The target was an aspartyl protease from unclassified Candidatus Kentron.

Target sequence: MGMFKKSVTVSNLFHMDKRFQADFWVDTGALYSFIPEDFLEEIHVEPTGKRNLILADGRTDTRLFGACNFEIDGFEEAVPCPIIFAPKASLFLLGATALENFGVGVDPISRDLKPILAVMGGFLASSGKAN

Starting minibinder sequence: DFDIEEAKKKFNIWSYENFNPQTGIRFLLLISDSKEKPKYEILELPGDTPEEKIKEALRKAVEKLQ

Computed backbone of the complex, before any changes:
Amino acid sequence: MGMFKKSVTVSNLFHMDKRFQADFWVDTGALYSFIPEDFLEEIHVEPTGKRNLILADGRTDTRLFGACNFEIDGFEEAVPCPIIFAPKASLFLLGATALENFGVGVDPISRDLKPILAVMGGFLASSGKAN
Amino acid sequence: DFDIEEAKKKFNIWSYENFNPQTGIRFLLLISDSKEKPKYEILELPGDTPEEKIKEALRKAVEKLQ
């Protein structure tokens, strides 16, 4: 128990007008965020690789892997986050790598995301590192 | 020897970098927003990755962006 949702606007890294909004389950047990592949195809996300996911029964599921800009409700800056192309009709999961890229953690009392004090100074700088 | 900063200037590459202390993984996103074909590459490197292996991974990622 303790799962909650956050509204996330997901956009194509190269075309900010290609985007959608969905409610994501916050799942600290998932390393990557998961988005149904049809939503990613709709906003023309190009994968850049694959990841092997180990299922509970030990079998491997190989999925396309890429990145999108995320805008999480309550946080103003768009942050690029890795994503897995999940099967159609799968849940939208907001995984550990996205939370870390935003510099936030789960507050179980408020059932919301809040900044992590241990990395507070670095997260504001990490939202956009200039060349 | 490979120099990432020279490559980024030469090829007009943007980068985003984050280190996740809980997973121990360094996340690097390289973006080439060239007019011909915008591309990006993601590197996920353990935090204890030797510098020479980081340079090789960056070199390969830049090659893929070309």

All structures and effects on binding described here were predicted by a model, and none was measured in an experiment.

## Candidate 1: N18P

The loop mutation N18P was predicted to be beneficial relative to the starting design. Binder N18 had formed a hydrogen bond with target N101, whereas proline only grazed target E100. The binder shifted, and its first strand gained hydrogen bonds from N12 to target K129 and from the I13 backbone to that of target A130, while binder W14 and N20 lost packing contacts. Proline may have stiffened the loop in a shape that helped this strand pair with the target's C-terminal tail. This design became the running best.

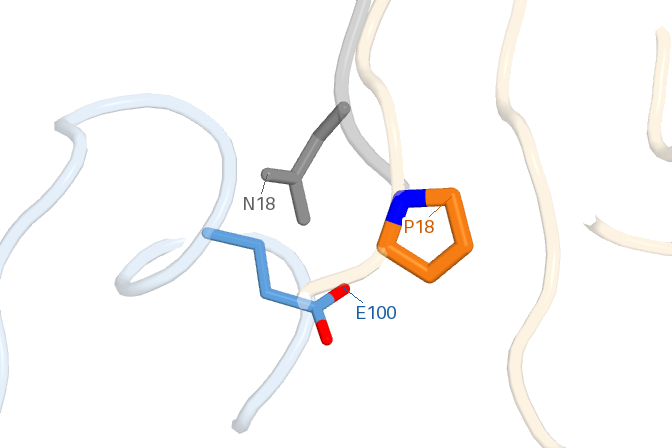
N18P near target E100, with the old binder overlaid on the new pose (old side chain gray, new side chain orange, target residues blue). Each close-up shows one of several predicted models, with close polar atoms joined by dashes; the discussion ignores those that don't recur across predictions.

## Candidate 2: F19L and I25F

With F19L and I25F, predicted affinity fell sharply, and neither was kept. In the binder's loop, F19 had rested against target E100, G103 and I116 and made a backbone hydrogen bond to E100; leucine retained only the I116 contact. Position 25, on the second strand, met target L31 with either side chain. Loss of the ring at 19 was the more visible cause, although the mutations were not tested separately.

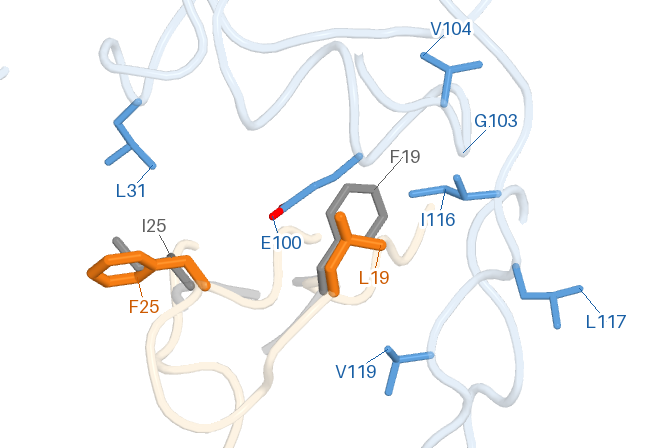
F19L and I25F with target L31, E100, G103 and I116.

## Candidate 3: F19V

F19V alone scored below the running best and was discarded. Valine preserved the backbone hydrogen bond to target E100 but lost the packing against E100, G103 and I116. The binder also moved, releasing its N12 and I13 from target K129 and A130. A short, branched side chain apparently could not cover the surface reached by the phenyl ring.

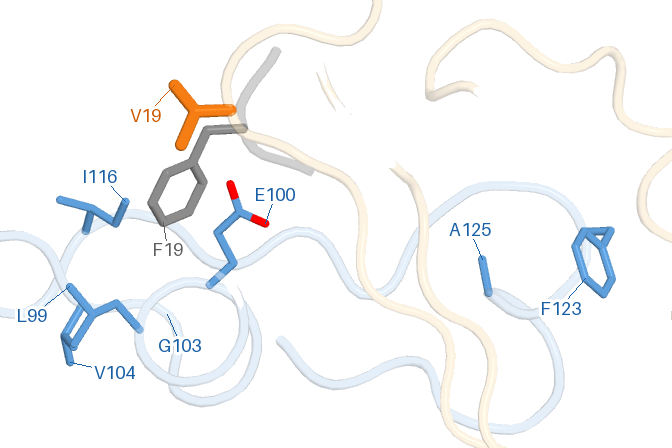
F19V beside target E100, G103, V104 and I116.

## Candidate 4: S15L, E17Y and F27E

The combination of S15L, E17Y and F27E was far less likely to bind, by the model, and was dropped. Binder S15 and E17 had made backbone hydrogen bonds to target G128 and S127, respectively, and F27 had lain against target Y32, P82 and T97. The variant could not be placed reliably, so its contacts were unknown. A carboxylate in place of a packed ring may have been costly to bury, but the other mutations could also have disturbed the pairing with the tail.

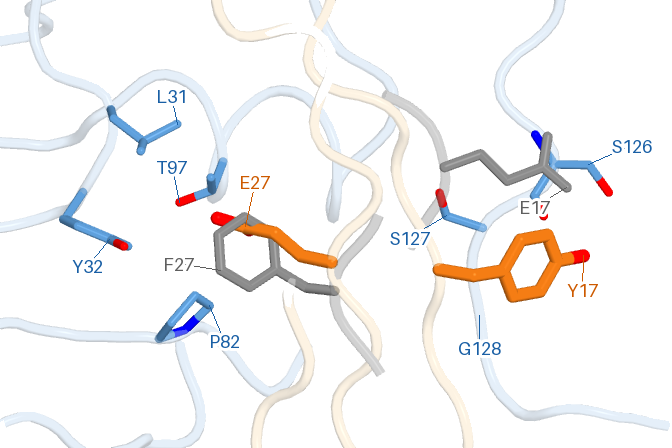
E17Y and F27E overlaid on the earlier pose, with target Y32, P82, T97 and S127.

## Candidate 5: E44K

E44K, on the third strand, was expected to reduce affinity greatly, so glutamate stayed. Binder E44 had formed a salt bridge with target R51 and both packed against and hydrogen-bonded to target Y32. No dependable complex emerged with lysine. Reversing the charge probably replaced attraction to R51 with repulsion.

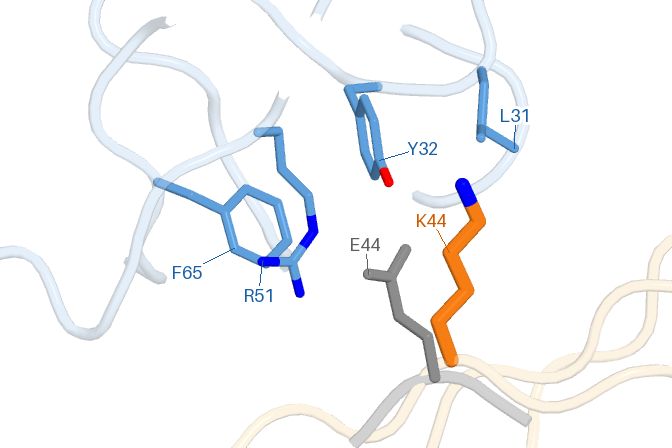
E44K superimposed on the earlier pose beside target Y32, R51 and F65.

## Candidate 6: Y16F and F19Y

When Y16F and F19Y were introduced, predicted affinity rose, and both entered the running best. Binder position 16 kept its contacts with target V79, P80, N101, S127 and G128, suggesting that the ring sufficed without a hydroxyl. At position 19, tyrosine preserved the existing contacts and added hydrogen bonds to the backbone of target L99 and V104. Either those bonds or the less polar ring at 16 could have accounted for the gain.

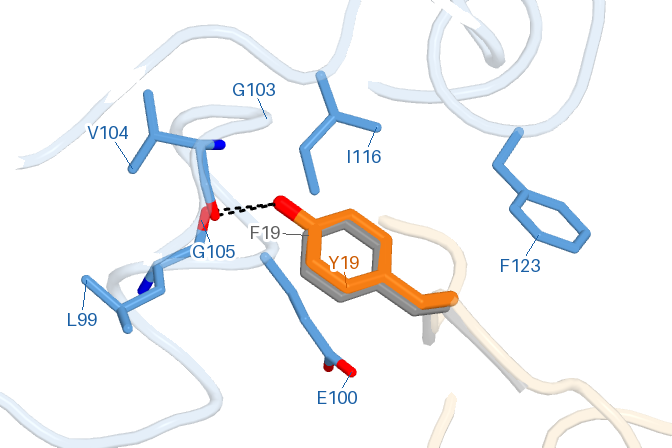
F19Y among target L99, E100, G103, V104 and I116.

## Candidate 7: N12E, Y19F and I31M

The candidate carrying N12E, Y19F and I31M scored above the running best and replaced it. On the first strand, binder E12 formed a salt bridge with target K129, where asparagine had offered a neutral hydrogen bond. The return to F19 gave up the bonds to target L99 and V104, and M31 touched target L13 and F14 as isoleucine had. Elsewhere, binder L29 and Y40 gained packing, while E41 lost its hydrogen bond to target T48. The new charge pair was a plausible contributor, and the hydroxyl at 19 appeared dispensable.

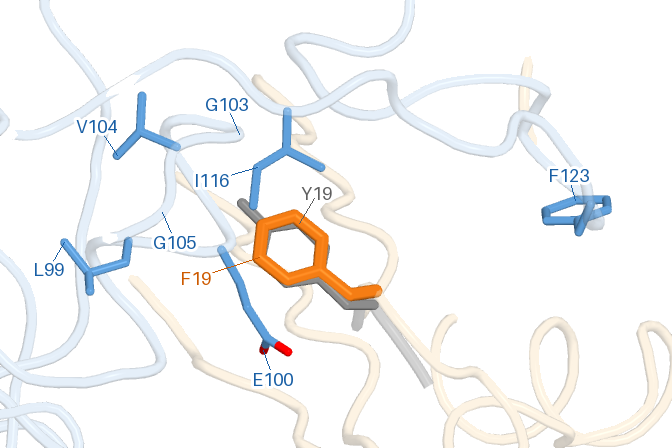
Y19F with target L99, E100, G103, V104 and I116.

## Candidate 8: I13K, F19D and Y40E

Together, I13K, F19D and Y40E were predicted to be strongly deleterious and were not retained. Binder Y40, on the third strand, had packed against target L13, F14, E46, T48 and G66 and hydrogen-bonded to the backbone of E46 and A67. Binder I13 had paired with target A130, and F19 had covered the patch around target I116. The model found no convincing arrangement for the variant, perhaps because three packed side chains had all become charged.

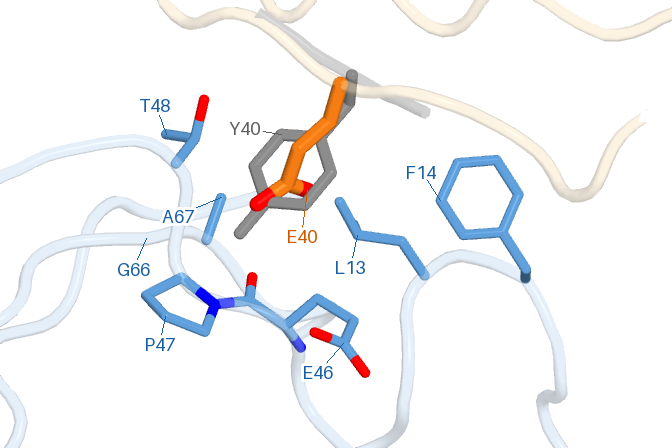
Y40E overlaid on the earlier pose, with target L13, F14, E46, T48 and A67.

## Candidate 9: Q22I, S32D and E44D

Q22I, S32D and E44D were jointly expected to enhance affinity, and all three were carried forward. The shorter D44 kept the salt bridge to target R51 and the hydrogen bond to Y32, but packed against target F65 instead of Y32. Binder position 22 made no consistent contact before or after, and position 32 only brushed target F14. Binder K8, F11 and I13 gained backbone hydrogen bonds to target N131. These contacts did not establish which mutation was responsible.

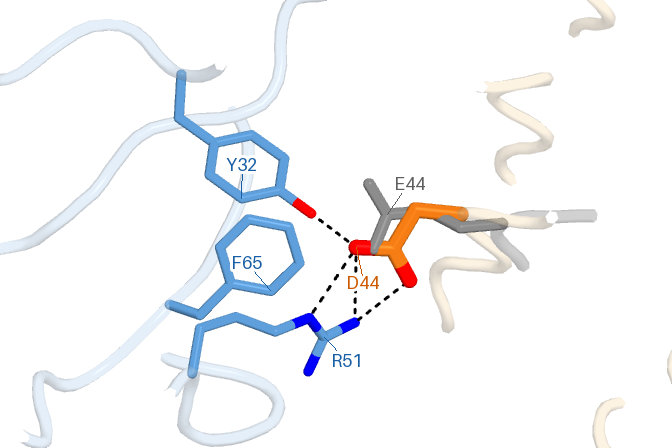
E44D with target Y32, R51 and F65.

## Candidate 10: E17D, D32V and D33R

After E17D, D32V and D33R, predicted affinity fell steeply, leaving the running best unchanged. Binder E17 had packed against target M120 and G122 and hydrogen-bonded to F123 and S127; aspartate, one methylene shorter, held none of these contacts. V32 made no lasting contact, while R33 stayed against target F14 and added a bond to the backbone of target L13. The binder shifted, and its K8 and F11 lost their bonds to target N131. Insufficient reach at position 17 was one possible explanation.

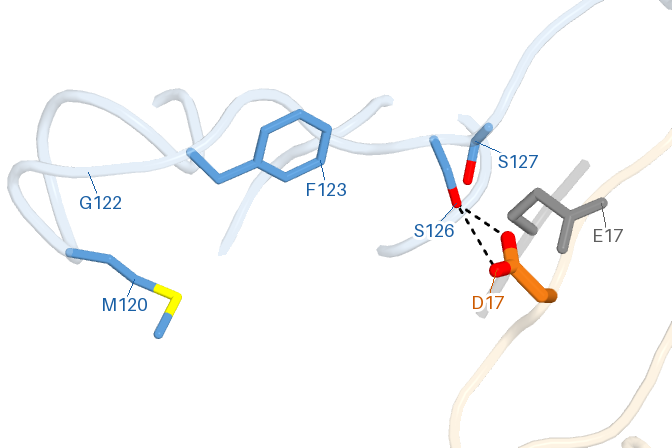
E17D near target M120, G122, F123 and S127.

## Candidate 11: P18H, F27Y and Y40L

The design with P18H, F27Y and Y40L scored far below the running best and was set aside. Binder P18 had lightly touched target E100 and M120, F27 had packed against target C81 and P82, and Y40 had bridged target L13 and F14 to E46 and A67. No reliable placement was obtained. Leucine could not supply the ring or hydroxyl of Y40, though a looser loop or added polarity at 27 may also have mattered.

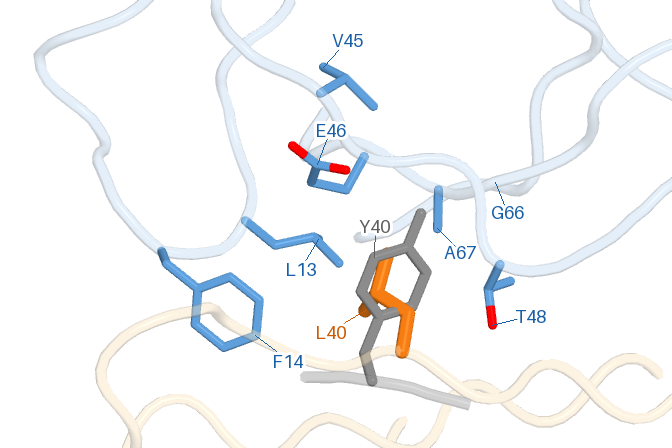
Y40L superimposed on the earlier pose among target L13, F14, E46, T48 and A67.

## Candidate 12: I54L

I54L, in the second helix, made the binder much less likely to bind, by the model, and was rejected. Binder I54 had packed against target F123, and the leucine variant yielded no trustworthy complex. That contact hardly explained so large an effect from an isomer; the different branching may have disturbed how the helix packed within the binder.

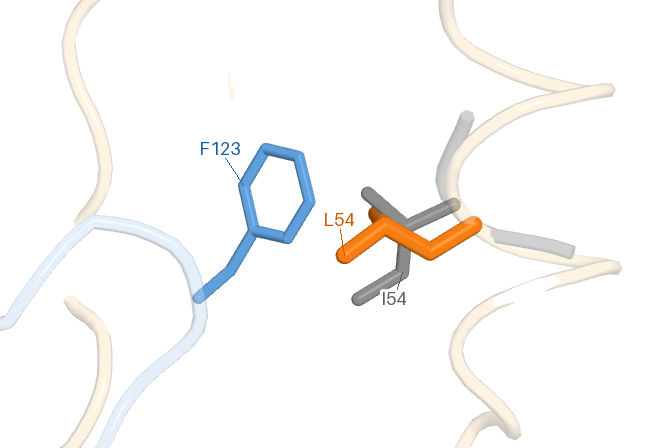
I54L overlaid on the earlier pose beside target F123.

## Candidate 13: E12N, S15L and F16Y

E12N, S15L and F16Y were predicted to be highly deleterious as a set and were not adopted. Binder position 12 lost its salt bridge to target K129, and position 15 lost both target L124 and its backbone pairing with G128. In the shifted complex, Y16 lay against target E100 and N101, away from V79 and P80. Because N12 and Y16 had been tolerated earlier, S15L was the likeliest cause, although it was never tested alone.

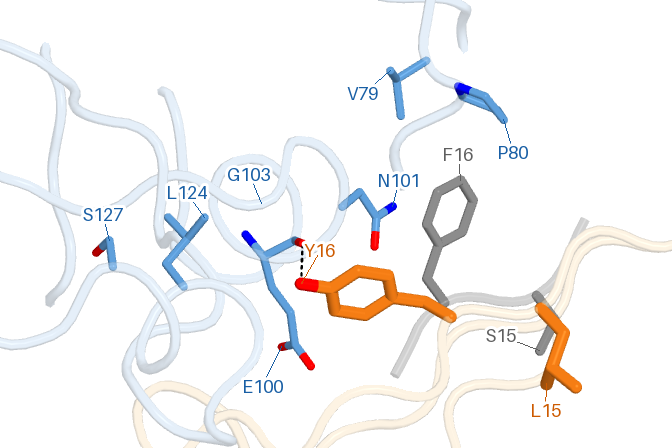
F16Y and S15L with target V79, P80, E100, N101 and L124.

## Candidate 14: F11L and F16W

Pairing F11L with F16W was expected to reduce affinity severely, and the running best stood. Binder F11 had engaged target N131 through its backbone, while F16 had sat between target V79, P80, N101 and the tail. The variant's position was too uncertain to assign contacts. The indole may have been too bulky for this site, or the binder may have needed F11 for its own fold.

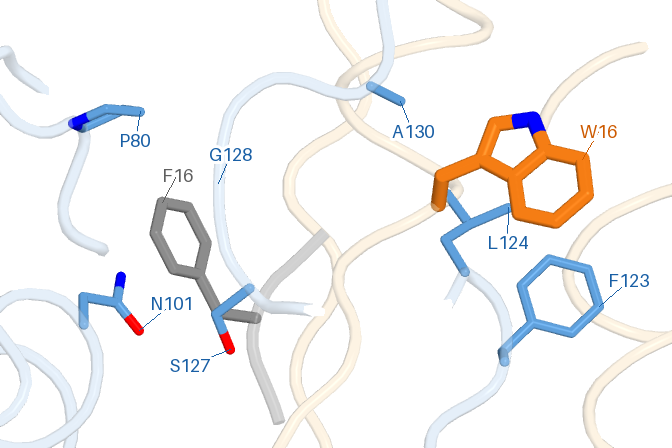
F16W overlaid on the earlier pose, with target P80, N101, S127 and G128.

## Candidate 15: E12Y, I13T and K39G

With E12Y, I13T and K39G, the design scored far below the running best and was discarded. Binder Y12 merely skimmed target A130 and could not replace the salt bridge to K129. T13 paired with the backbone of target N131 instead of A130, and position 39 remained at the edge of target F14. The binder moved, and its K8 lost target A130 and N131, consistent with a disrupted hold on the tail.

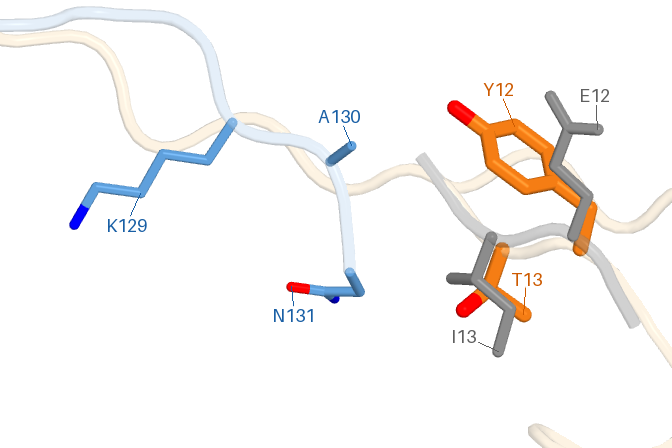
I13T and E12Y alongside target K129, A130 and N131.

## Candidate 16: E12R, F27L and K55V

On introduction of E12R, F27L and K55V, predicted affinity fell greatly, and none was kept. Binder E12 had paired with target K129, F27 had covered target C81 and P82, and K55 had leaned on target F123. The model could not settle on a complex. Repulsion between arginine and K129 was plausible, as was reduced packing by the two smaller side chains.

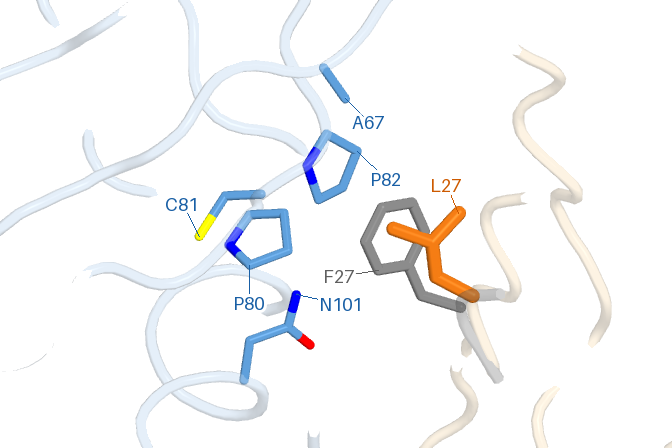
F27L superimposed on the earlier pose near target P80, C81 and P82.

## Final design and target preferences

Candidate 9 was the overall best. It carried N12E, Y16F, N18P, Q22I, I31M, S32D and E44D, scored far above the starting design, and had a confidently predicted interface.

Final sequence: DFDIEEAKKKFEIWSFEPFNPITGIRFLLLMDDSKEKPKYEILDLPGDTPEEKIKEALRKAVEKLQ

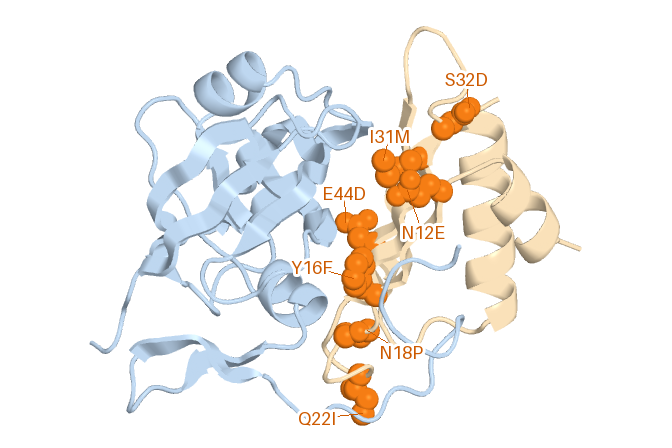
The final complex, with the target pale blue, the binder pale orange and side chains that differ from the start as orange spheres.

The predictions favored a binder whose first strand paired with the target's tail, with glutamate at 12 facing target K129, isoleucine at 13, a small serine at 15 and phenylalanine at 16. In the following loop they favored the reach of E17, a rigid P18 and an aromatic residue at 19. Across the rest of the sheet, the preferred designs kept F27 against target P82, Y40 between target F14 and A67, and an acidic residue at 44 opposite target R51. Binder I54 lay against target F123.

Single mutations argued against valine at 19, a positive charge at 44 and even leucine at 54. Combined mutations argued, less specifically, against enlarging positions 15 or 16, shortening E17, removing the acid at 12, or replacing the rings at 19, 27 and 40 with acidic or aliphatic side chains.